The starting design is an 84-residue, three-helix minibinder against subunit B of bacterial 3-oxoadipate--succinyl-CoA transferase.

Target: MSDRISAGFTADEIMTVVTARHIADGDTVFIGTGLPMVAAYLAKATHAPGVALMFESGVLDPRPRSIAKAVGDPRLISTARRTSGMLDSLLMLHGGRVDLGVLGCAQIDRFGNVNTTAIGSYQRPSTRLPGSGGANDIASCARRHLIVARHSRRTFVERVDYLTTPGHLTGPGARERAGLPGGGPVGVVTDLCEFGFDPATREMVIATVHPGVTVDDVYAATGFDVGTAPDLHETPPPSAAELDILRTRIDPDGVYLKPNRNR

Starting binder: MTIEERKEKLLEAFYEFDDLFLKFAEKRNPKKSKEAVEAMVQGSRKALKDFVLDTYKTSDDPKLLDVMIEQFEEAIEYLKEELR

Co-folded model of the target and the binder:
């Protein structure tokens, strides 16, 4: 609660910037709406102009013949987009063509295992993929994934109520024994900090704390004991250029990020 | 084609896609057993199958069925190229 640094940015803005920093130029990224989408556009406008984005509505360039036949009928458009989304997602994810998935959560444990209770429109990728949800396929198949979440003891729990989305499961080697092809979660971005995962234990460790946040603030908001990375440091704050792009080009009306009184 | 013929064609296209998709997943995971690969993709294959079967049972719209058939045929063509 004590604030040592006067921050010229909001929690949503630093979460967005940190998420965007995980996107490398040339990556294929599977992304939902909301903050992850804003982060993807920030990355594309800055350091990753060559990023290929896959959204909940399917790929940005759907197969033209099939969609063109459906365009004249609203009932057909919805089904055709869902079918296209399911097929493209299966082929891209299981073809090893997705570098990064960006996921949310309702609960998350020390190994990055996730329970999602959100079945709204922003989770449509999970309902478009065959199976228990798109988040499960992304977490299983993407070369890596990132989790973005509000930080509270209700979310960061000792044990998730229901495992919908695999992290590192029970620890080292567990993903491999379960046959999961992707590398699993590489980080968790919150409004307080960024977590990494310890390579020896596969447990969350605090990698950075955002300006004005202490490690004790993170402990208080986390429902399990969590360690720190050897190189624990302050999260590099958003640059003036990043903030300008976010506030004037990407989300000028504050639709996706909490309002910061943009005029 | 009749609606029943369209429904049959859609189901045949799904099963052809599903078989090719499993082979594609096996090709992409050469260090895993066939059993391990099948377990890995089982949930996604089942969800697609359930979606197709629900459409088969509940749709009488020939335009919808034709669009879905074409979508599966395009995916099959892609998979055949990848498996060549």
């Amino acid at each position: 609660m004590s604030d040592r640094i006067s921050a010229g940015f909001t929690a949503d803005e630093i979460m967005t910037v940190v998420t965007a920093r995980h996107i490398a130029d040339g990556d294929t990224v599977f992304i939902g709406t909301g903050l992850p989408m804003v982060a993807a556009y920030l990355a594309k406008a800055t350091h990753a102009p060559g990023v290929a984005l896959m959204f909940e509505s399917g790929v940005l360039d759907p197969r033209p013949r099939s969609i063109a036949k459906a365009v004249g009928d609203p009932r057909l458009i919805s089904t055709a987009r869902r079918t296209s989304g399911m097929l493209d997602s299966l082929l891209m994810l299981h073809g090893g063509r997705v570098d990064l998935g960006v996921l949310g959560c309702a609960q998350i444990d020390r190994f990055g295992n996730v329970n999602t209770t959100a079945i709204g429109s922003y989770q449509r990728p999970s309902t478009r993929l065959p199976g228990s949800g798109g988040a499960n396929d992304i977490a299983s198949c993407a070369r890596r994934h990132l989790i973005v979440a509000r930080h509270s003891r209700r979310t960061f729990v000792e044990r998730v109520d229901y495992l919908t989305t695999p992290g590192h499961l029970t620890g080292p080697g567990a993903r491999e024994r379960a046959g999961l092809p992707g590398g699993g979660p590489v980080g968790v971005v919150t409004d307080l900090c960024e977590f990494g995962f310890d390579p020896a234990t596969r447990e969350m460790v605090i990698a950075t704390v955002h300006p004005g946040v202490t490690v004790d603030d993170v402990y208080a908001a986390t429902g399990f004991d969590v360690g720190t990375a050897p190189d624990l440091h302050e999260t590099p704050p958003p640059s003036a250029a990043e903030l300008d792009i976010l506030r004037t080009r990407i989300d000028p009306d504050g639709v996706y990020l909490k309002p910061n009184r943009n005029r | 084609m009749t609606i029943e013929e369209r429904k049959e064609k859609l189901l045949e296209a799904f099963y052809e896609f599903d078989d090719l998709f499993l082979k594609f997943a096996e090709k992409r995971n050469p260090k895993k057993s066939k059993e391990a690969v099948e377990a890995m993709v089982q949930g996604s294959r089942k969800a697609l199958k359930d979606f197709v079967l629900d459409t088969y049972k509940t749709s009488d719209d020939p335009k919808l069925l034709d669009v879905m058939i074409e979508q599966f045929e395009e995916a099959i063509e892609y998979l055949k190229e990848e498996l060549r």

The binder sits over a hydrophobic helical stretch of the target, covering Met86, Leu87, Leu90 and Leu91 with side chains that include its own Phe17, Phe21, Leu48, Phe51 and Leu79. Around that patch, binder Arg28, Ser44 and Gln71 hydrogen-bond to target Gly95, Asp137 and Ala80, respectively. All structures and binding effects here come from computation, not from experiment. Each mutant is built on and compared with the reference, meaning the best design so far, and swaps always name binder positions.

## Mutant 1: E70W+L79F

In the binder's third helix, Glu70 forms a salt bridge with target Lys69, and Leu79 rests on target Leu91. With both made aromatic, predicted affinity falls. The mutant cannot be placed reliably on the target, so its contacts are unknown. Losing the charge pair or crowding Leu91 could each be responsible.

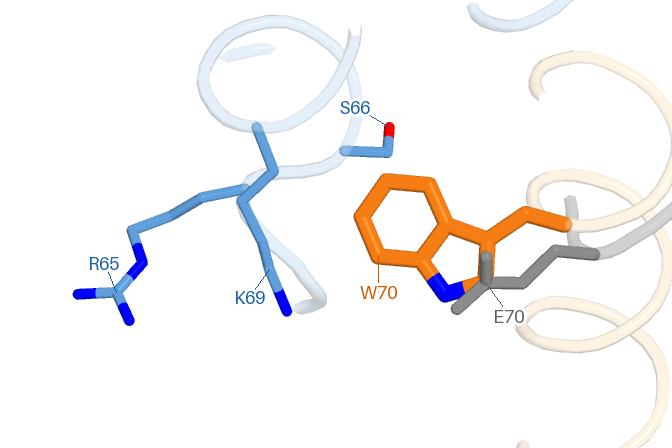
E70W beside target Arg65, Ser66 and Lys69, with the old side chain in gray, the new one in orange and target residues in blue. Each close-up shows one of several predicted models, with close polar atoms joined by dashes; some don't hold up in repeat predictions, and the text doesn't count them.

## Mutant 2: S44L+A47I

Both swaps are in the second helix, where Ser44 hydrogen-bonds to target Asp137 and Ala47 only grazes target Gly131. This mutant is predicted to bind more tightly and becomes the reference.

Leu44 lies against target Ser89, Leu90, Gly134 and Asp137, while Ile47 reaches target Gly133. Asp137 still has polar partners, now the binder backbone at positions 43 and 44. The larger aliphatic side chains probably fill space that serine and alanine leave open, though their contributions cannot be separated.

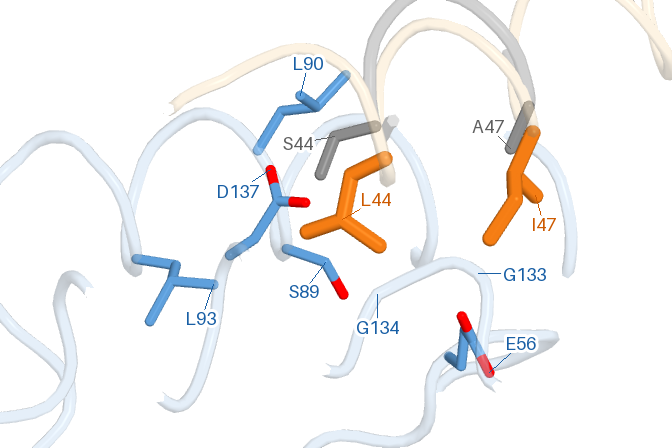
S44L+A47I near target Ser89, Leu90, Gly133, Gly134 and Asp137, with the earlier binder overlaid on the mutant's pose.

## Mutant 3: L44K+F72E

Charges replace the newly placed Leu44 and also Phe72, which touches target Leu87. Predicted affinity is much lower, and no dependable binding mode emerges. Both positions face target leucines, so the cost of stripping water from charged groups is a likely cause, even with target Asp137 near the lysine.

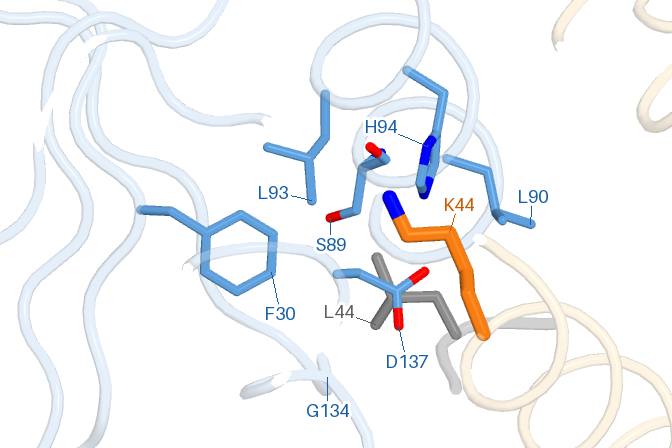
L44K overlaid on the reference pose, among target Phe30, Leu90, Leu93 and Asp137.

## Mutant 4: F17L+L48E

Binder Phe17 covers target Leu87, Leu90 and Leu91, and binder Leu48 meets target Met86 and Leu90. Predicted affinity falls sharply with this pair, leaving the bound arrangement uncertain. Leucine offers less surface than phenylalanine, and glutamate brings charge to the middle of a nonpolar patch. Either might undermine the central packing.

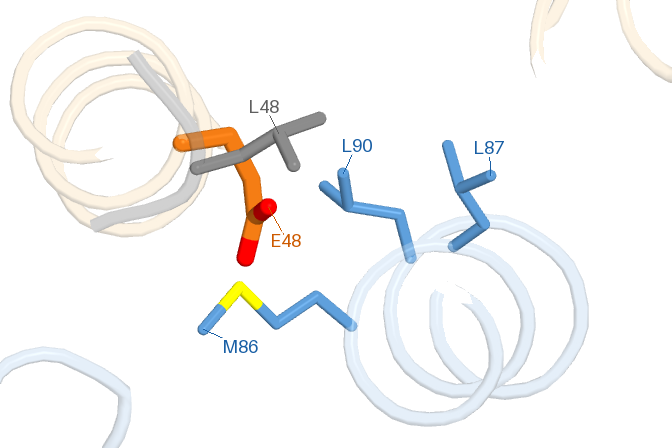
L48E overlaid on the reference pose, facing target Met86, Leu87 and Leu90.

## Mutant 5: L44T+V67T+E70F

In the reference, Leu44 sits between target Leu90 and Asp137, Val67 touches target Leu76, and Glu70 pairs with target Lys69. The triple mutant is predicted to bind far more weakly and has no well-defined placement. Threonine may be too short and polar to stand in for Leu44, but the other swaps could share the blame.

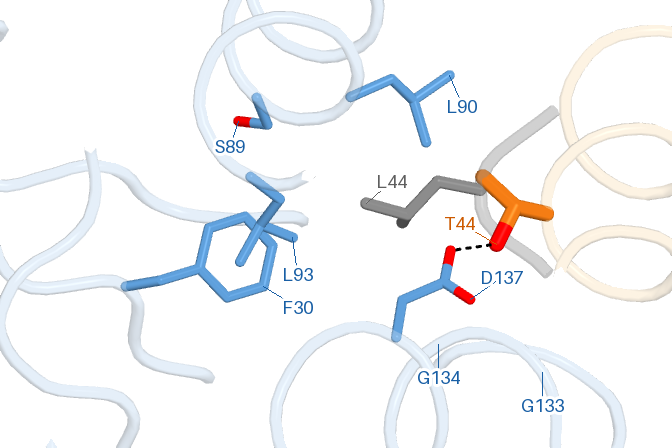
L44T with target Phe30, Ser89, Leu90, Gly134 and Asp137.

## Mutant 6: M40W+I47H

Binder Met40 contacts target Ser140, Cys141 and Pro181, while Ile47 lies on target Gly133. After these swaps, predicted affinity is lower.

Trp40 keeps those neighbors, adds target His94 and hydrogen-bonds to Ser140, and His47 shifts to target Met86. However, the binder's backbone bonds to target Asp137 disappear, as does the contact between its Leu48 and target Leu90. The rings may gain local contacts at the price of unseating the second helix.

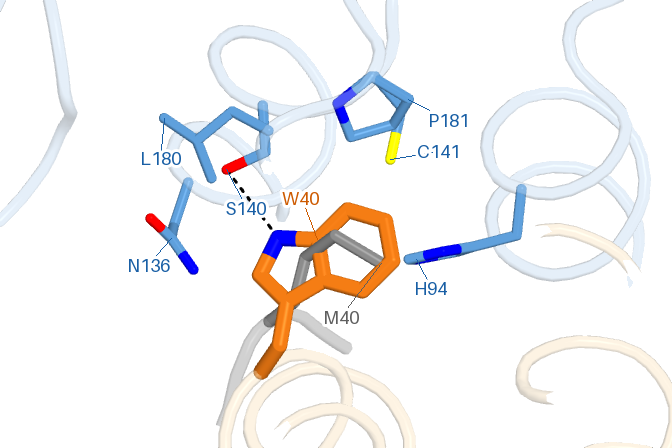
M40W with target His94, Ser140, Cys141 and Pro181.

## Mutant 7: V41T+T55V

Binder Val41 touches target His94, whereas Thr55, farther along the same helix, has no consistent target partner. Predicted affinity rises, and both swaps carry forward.

Thr41 still touches His94, and Val55 stays out of the interface. Elsewhere, binder Lys32 gains a hydrogen bond to the backbone of target Ala178 and binder Met40 reaches His94, while contacts with target Ser89 and Leu76 are lost. These mixed changes do not clearly explain the gain.

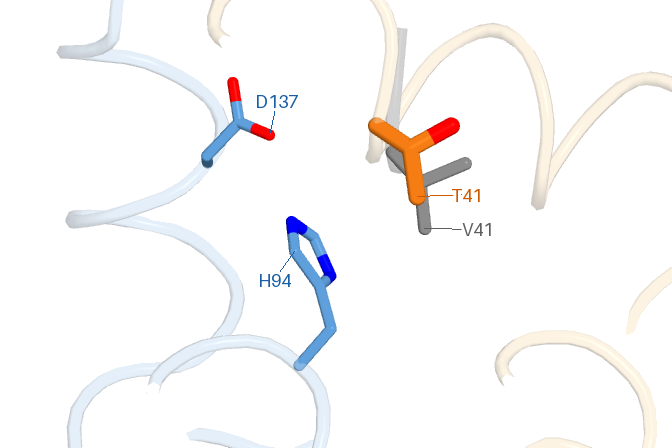
V41T beside target His94 and Asp137.

## Mutant 8: R28E+Q71F+L79F

Binder Arg28 hydrogen-bonds to the target backbone at His94 and Gly95, and binder Gln71 does so at Ala80. Leu79 contacts target Leu91. Replacing all three makes predicted affinity fall steeply, with no trustworthy complex to inspect. Neither a glutamate nor a phenylalanine side chain can donate a hydrogen bond to a backbone carbonyl, which plausibly contributes.

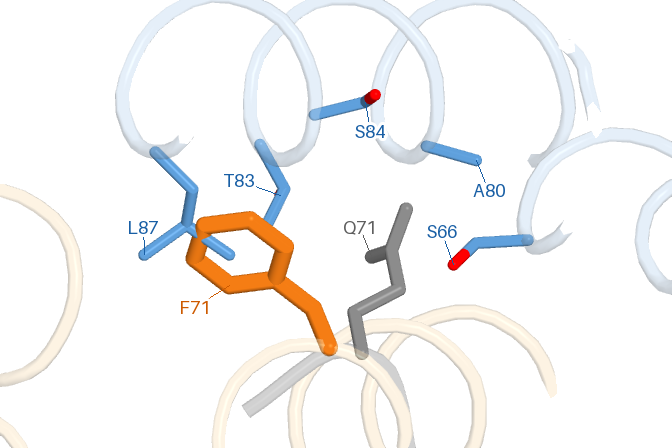
Q71F overlaid on the reference pose, near target Ser66, Ala80, Thr83 and Ser84.

## Mutant 9: F24W+F72H

Binder Phe24 rests on target Gly95, and Phe72 on target Leu87. With these rings exchanged for others, predicted affinity is higher, making this the new reference.

Trp24 spans target Leu91, His94 and Gly95, while His72 keeps the Leu87 contact. The broad indole covering more of the target helix's end is an appealing explanation, but it is not tested apart from the histidine.

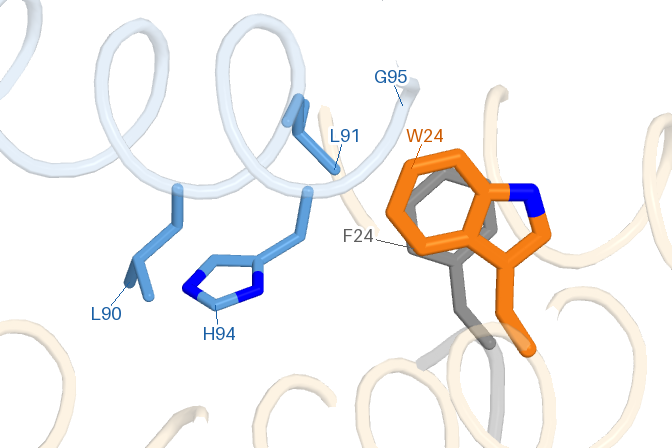
F24W with target Leu90, Leu91, His94 and Gly95.

## Mutant 10: F51M+L79Q

Binder Phe51 lies across target Thr79, Arg82, Thr83 and Met86, and binder Leu79 still meets target Leu91. The mutant is predicted to bind much more weakly, and its position on the target is unresolved. Flexible methionine may be a poor substitute for a flat ring, and glutamine would put an amide against a hydrophobic surface.

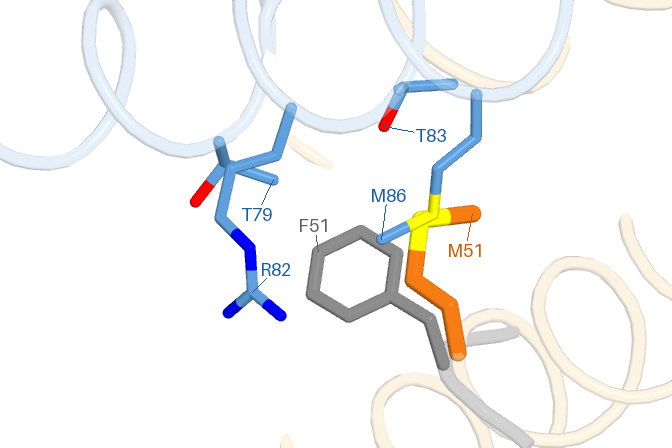
F51M overlaid on the reference pose, against target Thr79, Arg82, Thr83 and Met86.

## Mutant 11: R28A+M68S

These swaps shorten Arg28, with its bonds to the target backbone at His94 and Gly95, and Met68, which leans on target Thr83. Predicted affinity falls a long way. Ala28 makes no lasting contact, and Ser68 only brushes target Thr79 and Thr83. Both seem too short to bridge the gap.

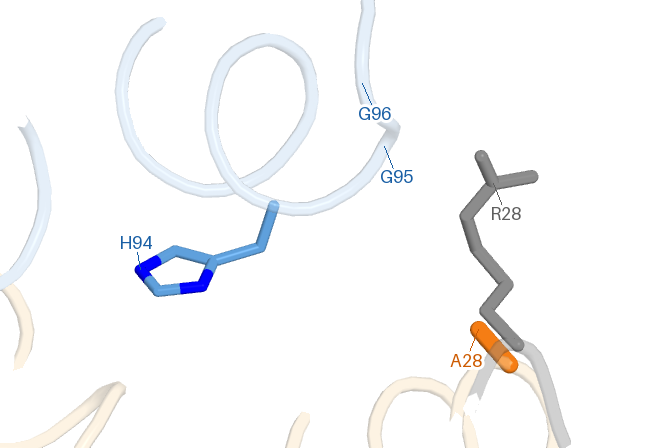
R28A opposite target His94, Gly95 and Gly96.

## Mutant 12: R28N+H72Y

Here an amide replaces Arg28 next to target His94 and Gly95, and a larger ring replaces His72 on target Leu87. The result is a far lower predicted affinity.

Asn28 bonds to the His94 backbone but loses Gly95, while Tyr72 still touches Leu87. Binder Leu44 also slips off target Ser89. Arginine's reach and charge may matter beyond simple hydrogen bonding, although tyrosine could carry its own cost.

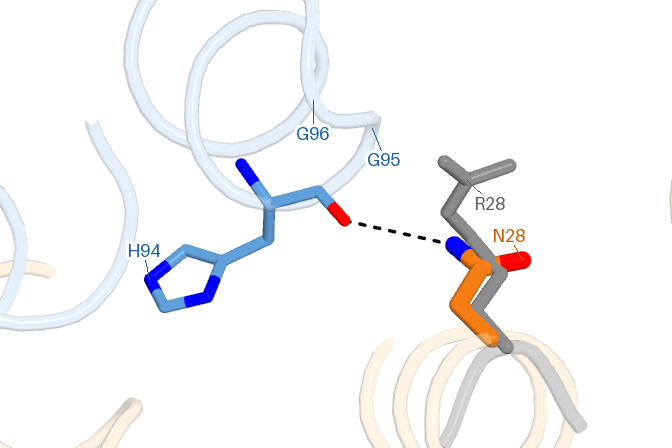
R28N with target His94, Gly95 and Gly96.

## Mutant 13: R28F+L64Q

Arg28, the partner of target His94 and Gly95, becomes aromatic, while Leu64, on target Leu76 and Thr79, becomes polar. This combination is predicted to bind far more weakly.

Phe28 touches Gly95 without the hydrogen bonds. Gln64 bonds to Thr79 but leaves Leu76, and binder Phe51 loses Thr79. Every mutant lacking Arg28 so far fares badly, which suggests it is an anchor, though it never changes alone.

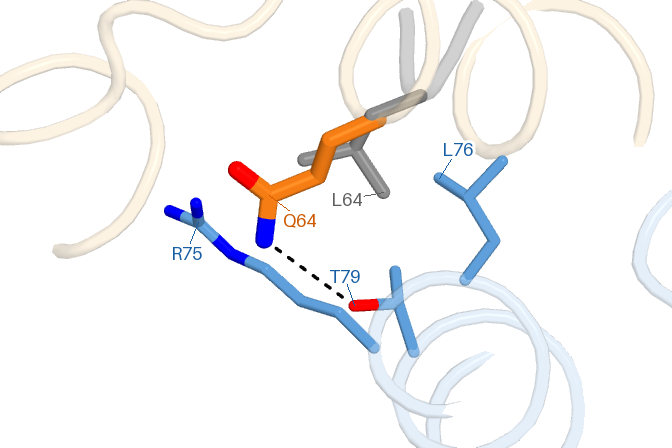
L64Q near target Arg75, Leu76 and Thr79.

## Mutant 14: W24T+M40S

Binder Trp24 covers target Leu91, His94 and Gly95, and Met40 fits against target Ser140, Cys141 and Pro181. With small polar residues at both sites, predicted affinity falls sharply.

Neither Thr24 nor Ser40 holds a steady contact. Binder Arg28 and Lys32 also lose their bonds to target Gly95 and Ala178, respectively, so the large side chains may help position their polar neighbors as well as bury surface.

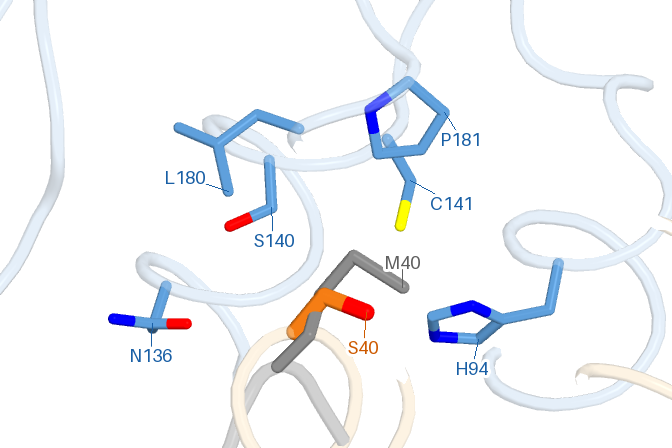
M40S with target His94, Ser140, Cys141 and Pro181.

## Mutant 15: F21L+F51H+V67I

Binder Phe21 contacts target Leu90, Leu91 and His94, Phe51 spans the target helix from Thr79 to Met86, and Val67 now just skims target Ser66 and Ala80. Predicted affinity is lower for this mutant.

Leu21 retains only Leu90. His51 gains a hydrogen bond to target Thr83 but loses Thr79, and Ile67 reaches target Lys69 and Ala70. The additions apparently fail to repay the lost phenylalanine packing.

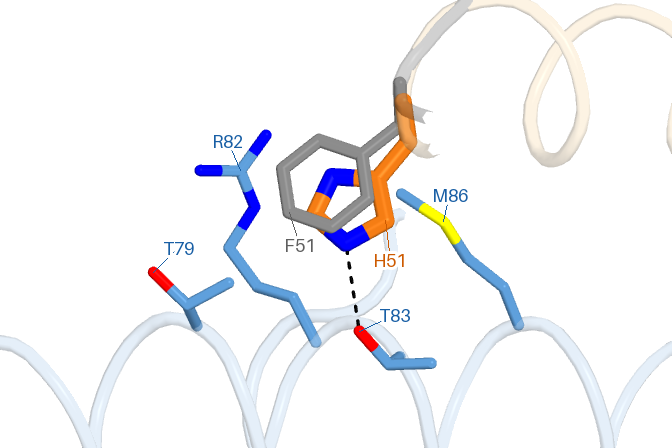
F51H against target Thr79, Arg82, Thr83 and Met86.

## Mutant 16: F14Y+K32L+V67E

Binder Phe14 has no regular target contact, and Val67 has only glancing ones. Lys32, in a binder loop, hydrogen-bonds to the target backbone at Ala178 and Gly179. The mutant is predicted to bind more tightly and takes over as the reference.

Tyr14 remains off the interface, Leu32 touches Gly179 without those bonds, and Glu67 settles against target Ala80. Binder Leu64 trades target Leu76 for Ala80, and binder Gln71 gains a bond to the backbone of target Ser84. A better-seated third helix could explain the gain, but no single swap can be credited.

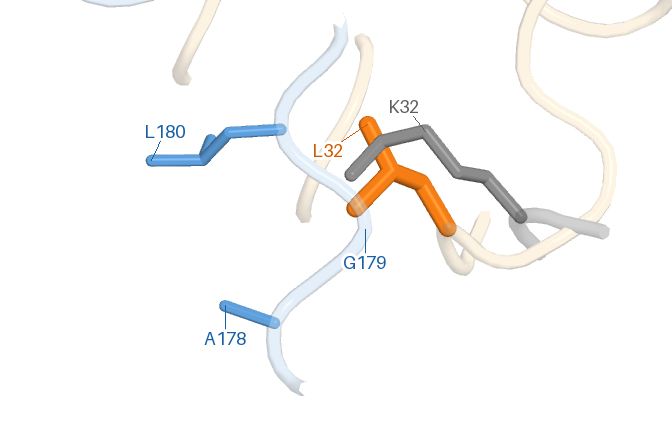
K32L beside target Ala178, Gly179 and Leu180.

## Mutant 17: L64H+H72I

Binder Leu64 contacts target Thr79 and Ala80, and His72 contacts target Leu87. Predicted affinity is essentially unchanged, so the reference stays. His64 keeps Thr79, Ile72 makes only light contact, and binder Ala75 picks up Leu87. Both positions seem fairly tolerant, unless opposing effects cancel.

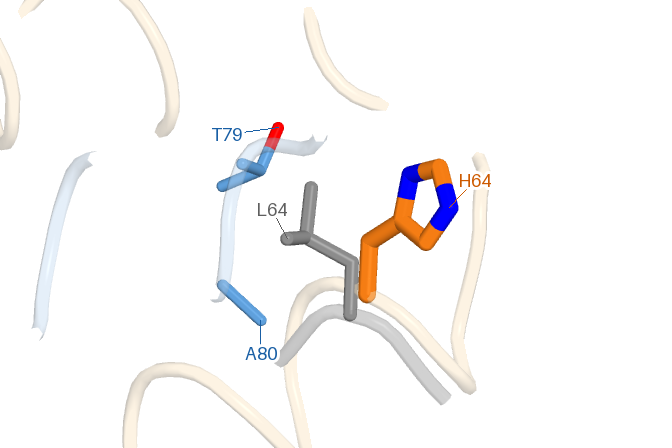
L64H with target Thr79 and Ala80.

## What the predictions favor

The best design is mutant 16, which carries F14Y+F24W+K32L+V41T+S44L+A47I+T55V+V67E+F72H. Its modelled interface is well defined, and its predicted affinity is far higher than the starting design's.

Final binder: MTIEERKEKLLEAYYEFDDLFLKWAEKRNPKLSKEAVEAMTQGLRKILKDFVLDVYKTSDDPKLLDEMIEQHEEAIEYLKEELR

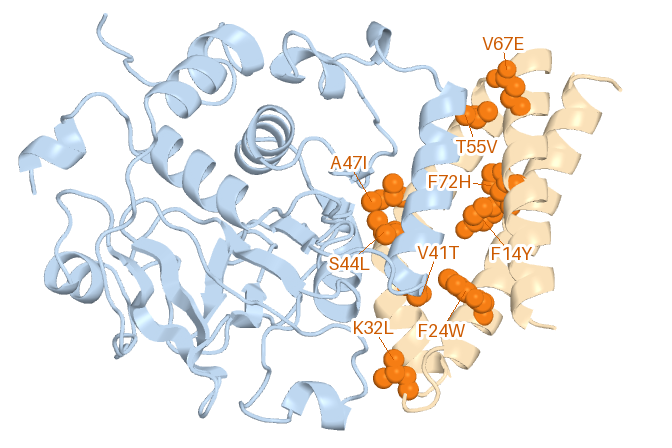
The whole final complex, with the target in pale blue, the binder in pale orange and side chains that differ from the start as orange spheres.

Because the swaps always come in groups, preferences at single positions are inferences. Above all, the predictions favor broad hydrophobic cover of target Met86, Leu87, Leu90 and Leu91. On the binder, that means phenylalanine at 17, 21 and 51, tryptophan at 24, and leucine at 48 and 79. Along the second helix, they favor sizable nonaromatic side chains (Met40, Leu44 and Ile47) that fill space while letting the backbone hydrogen-bond to target Asp137.

At the edges, the favored binder grips the target's backbone, using Arg28 for target His94 and Gly95 and Gln71 for target Ala80 and Ser84. Binder positions 64, 67 and 72 appear to allow more variety. For predicted affinity, the things to avoid are charged or small polar residues in the hydrophobic center, shrinking the central aromatics, placing rings at 40 and 47 together, and giving up Arg28.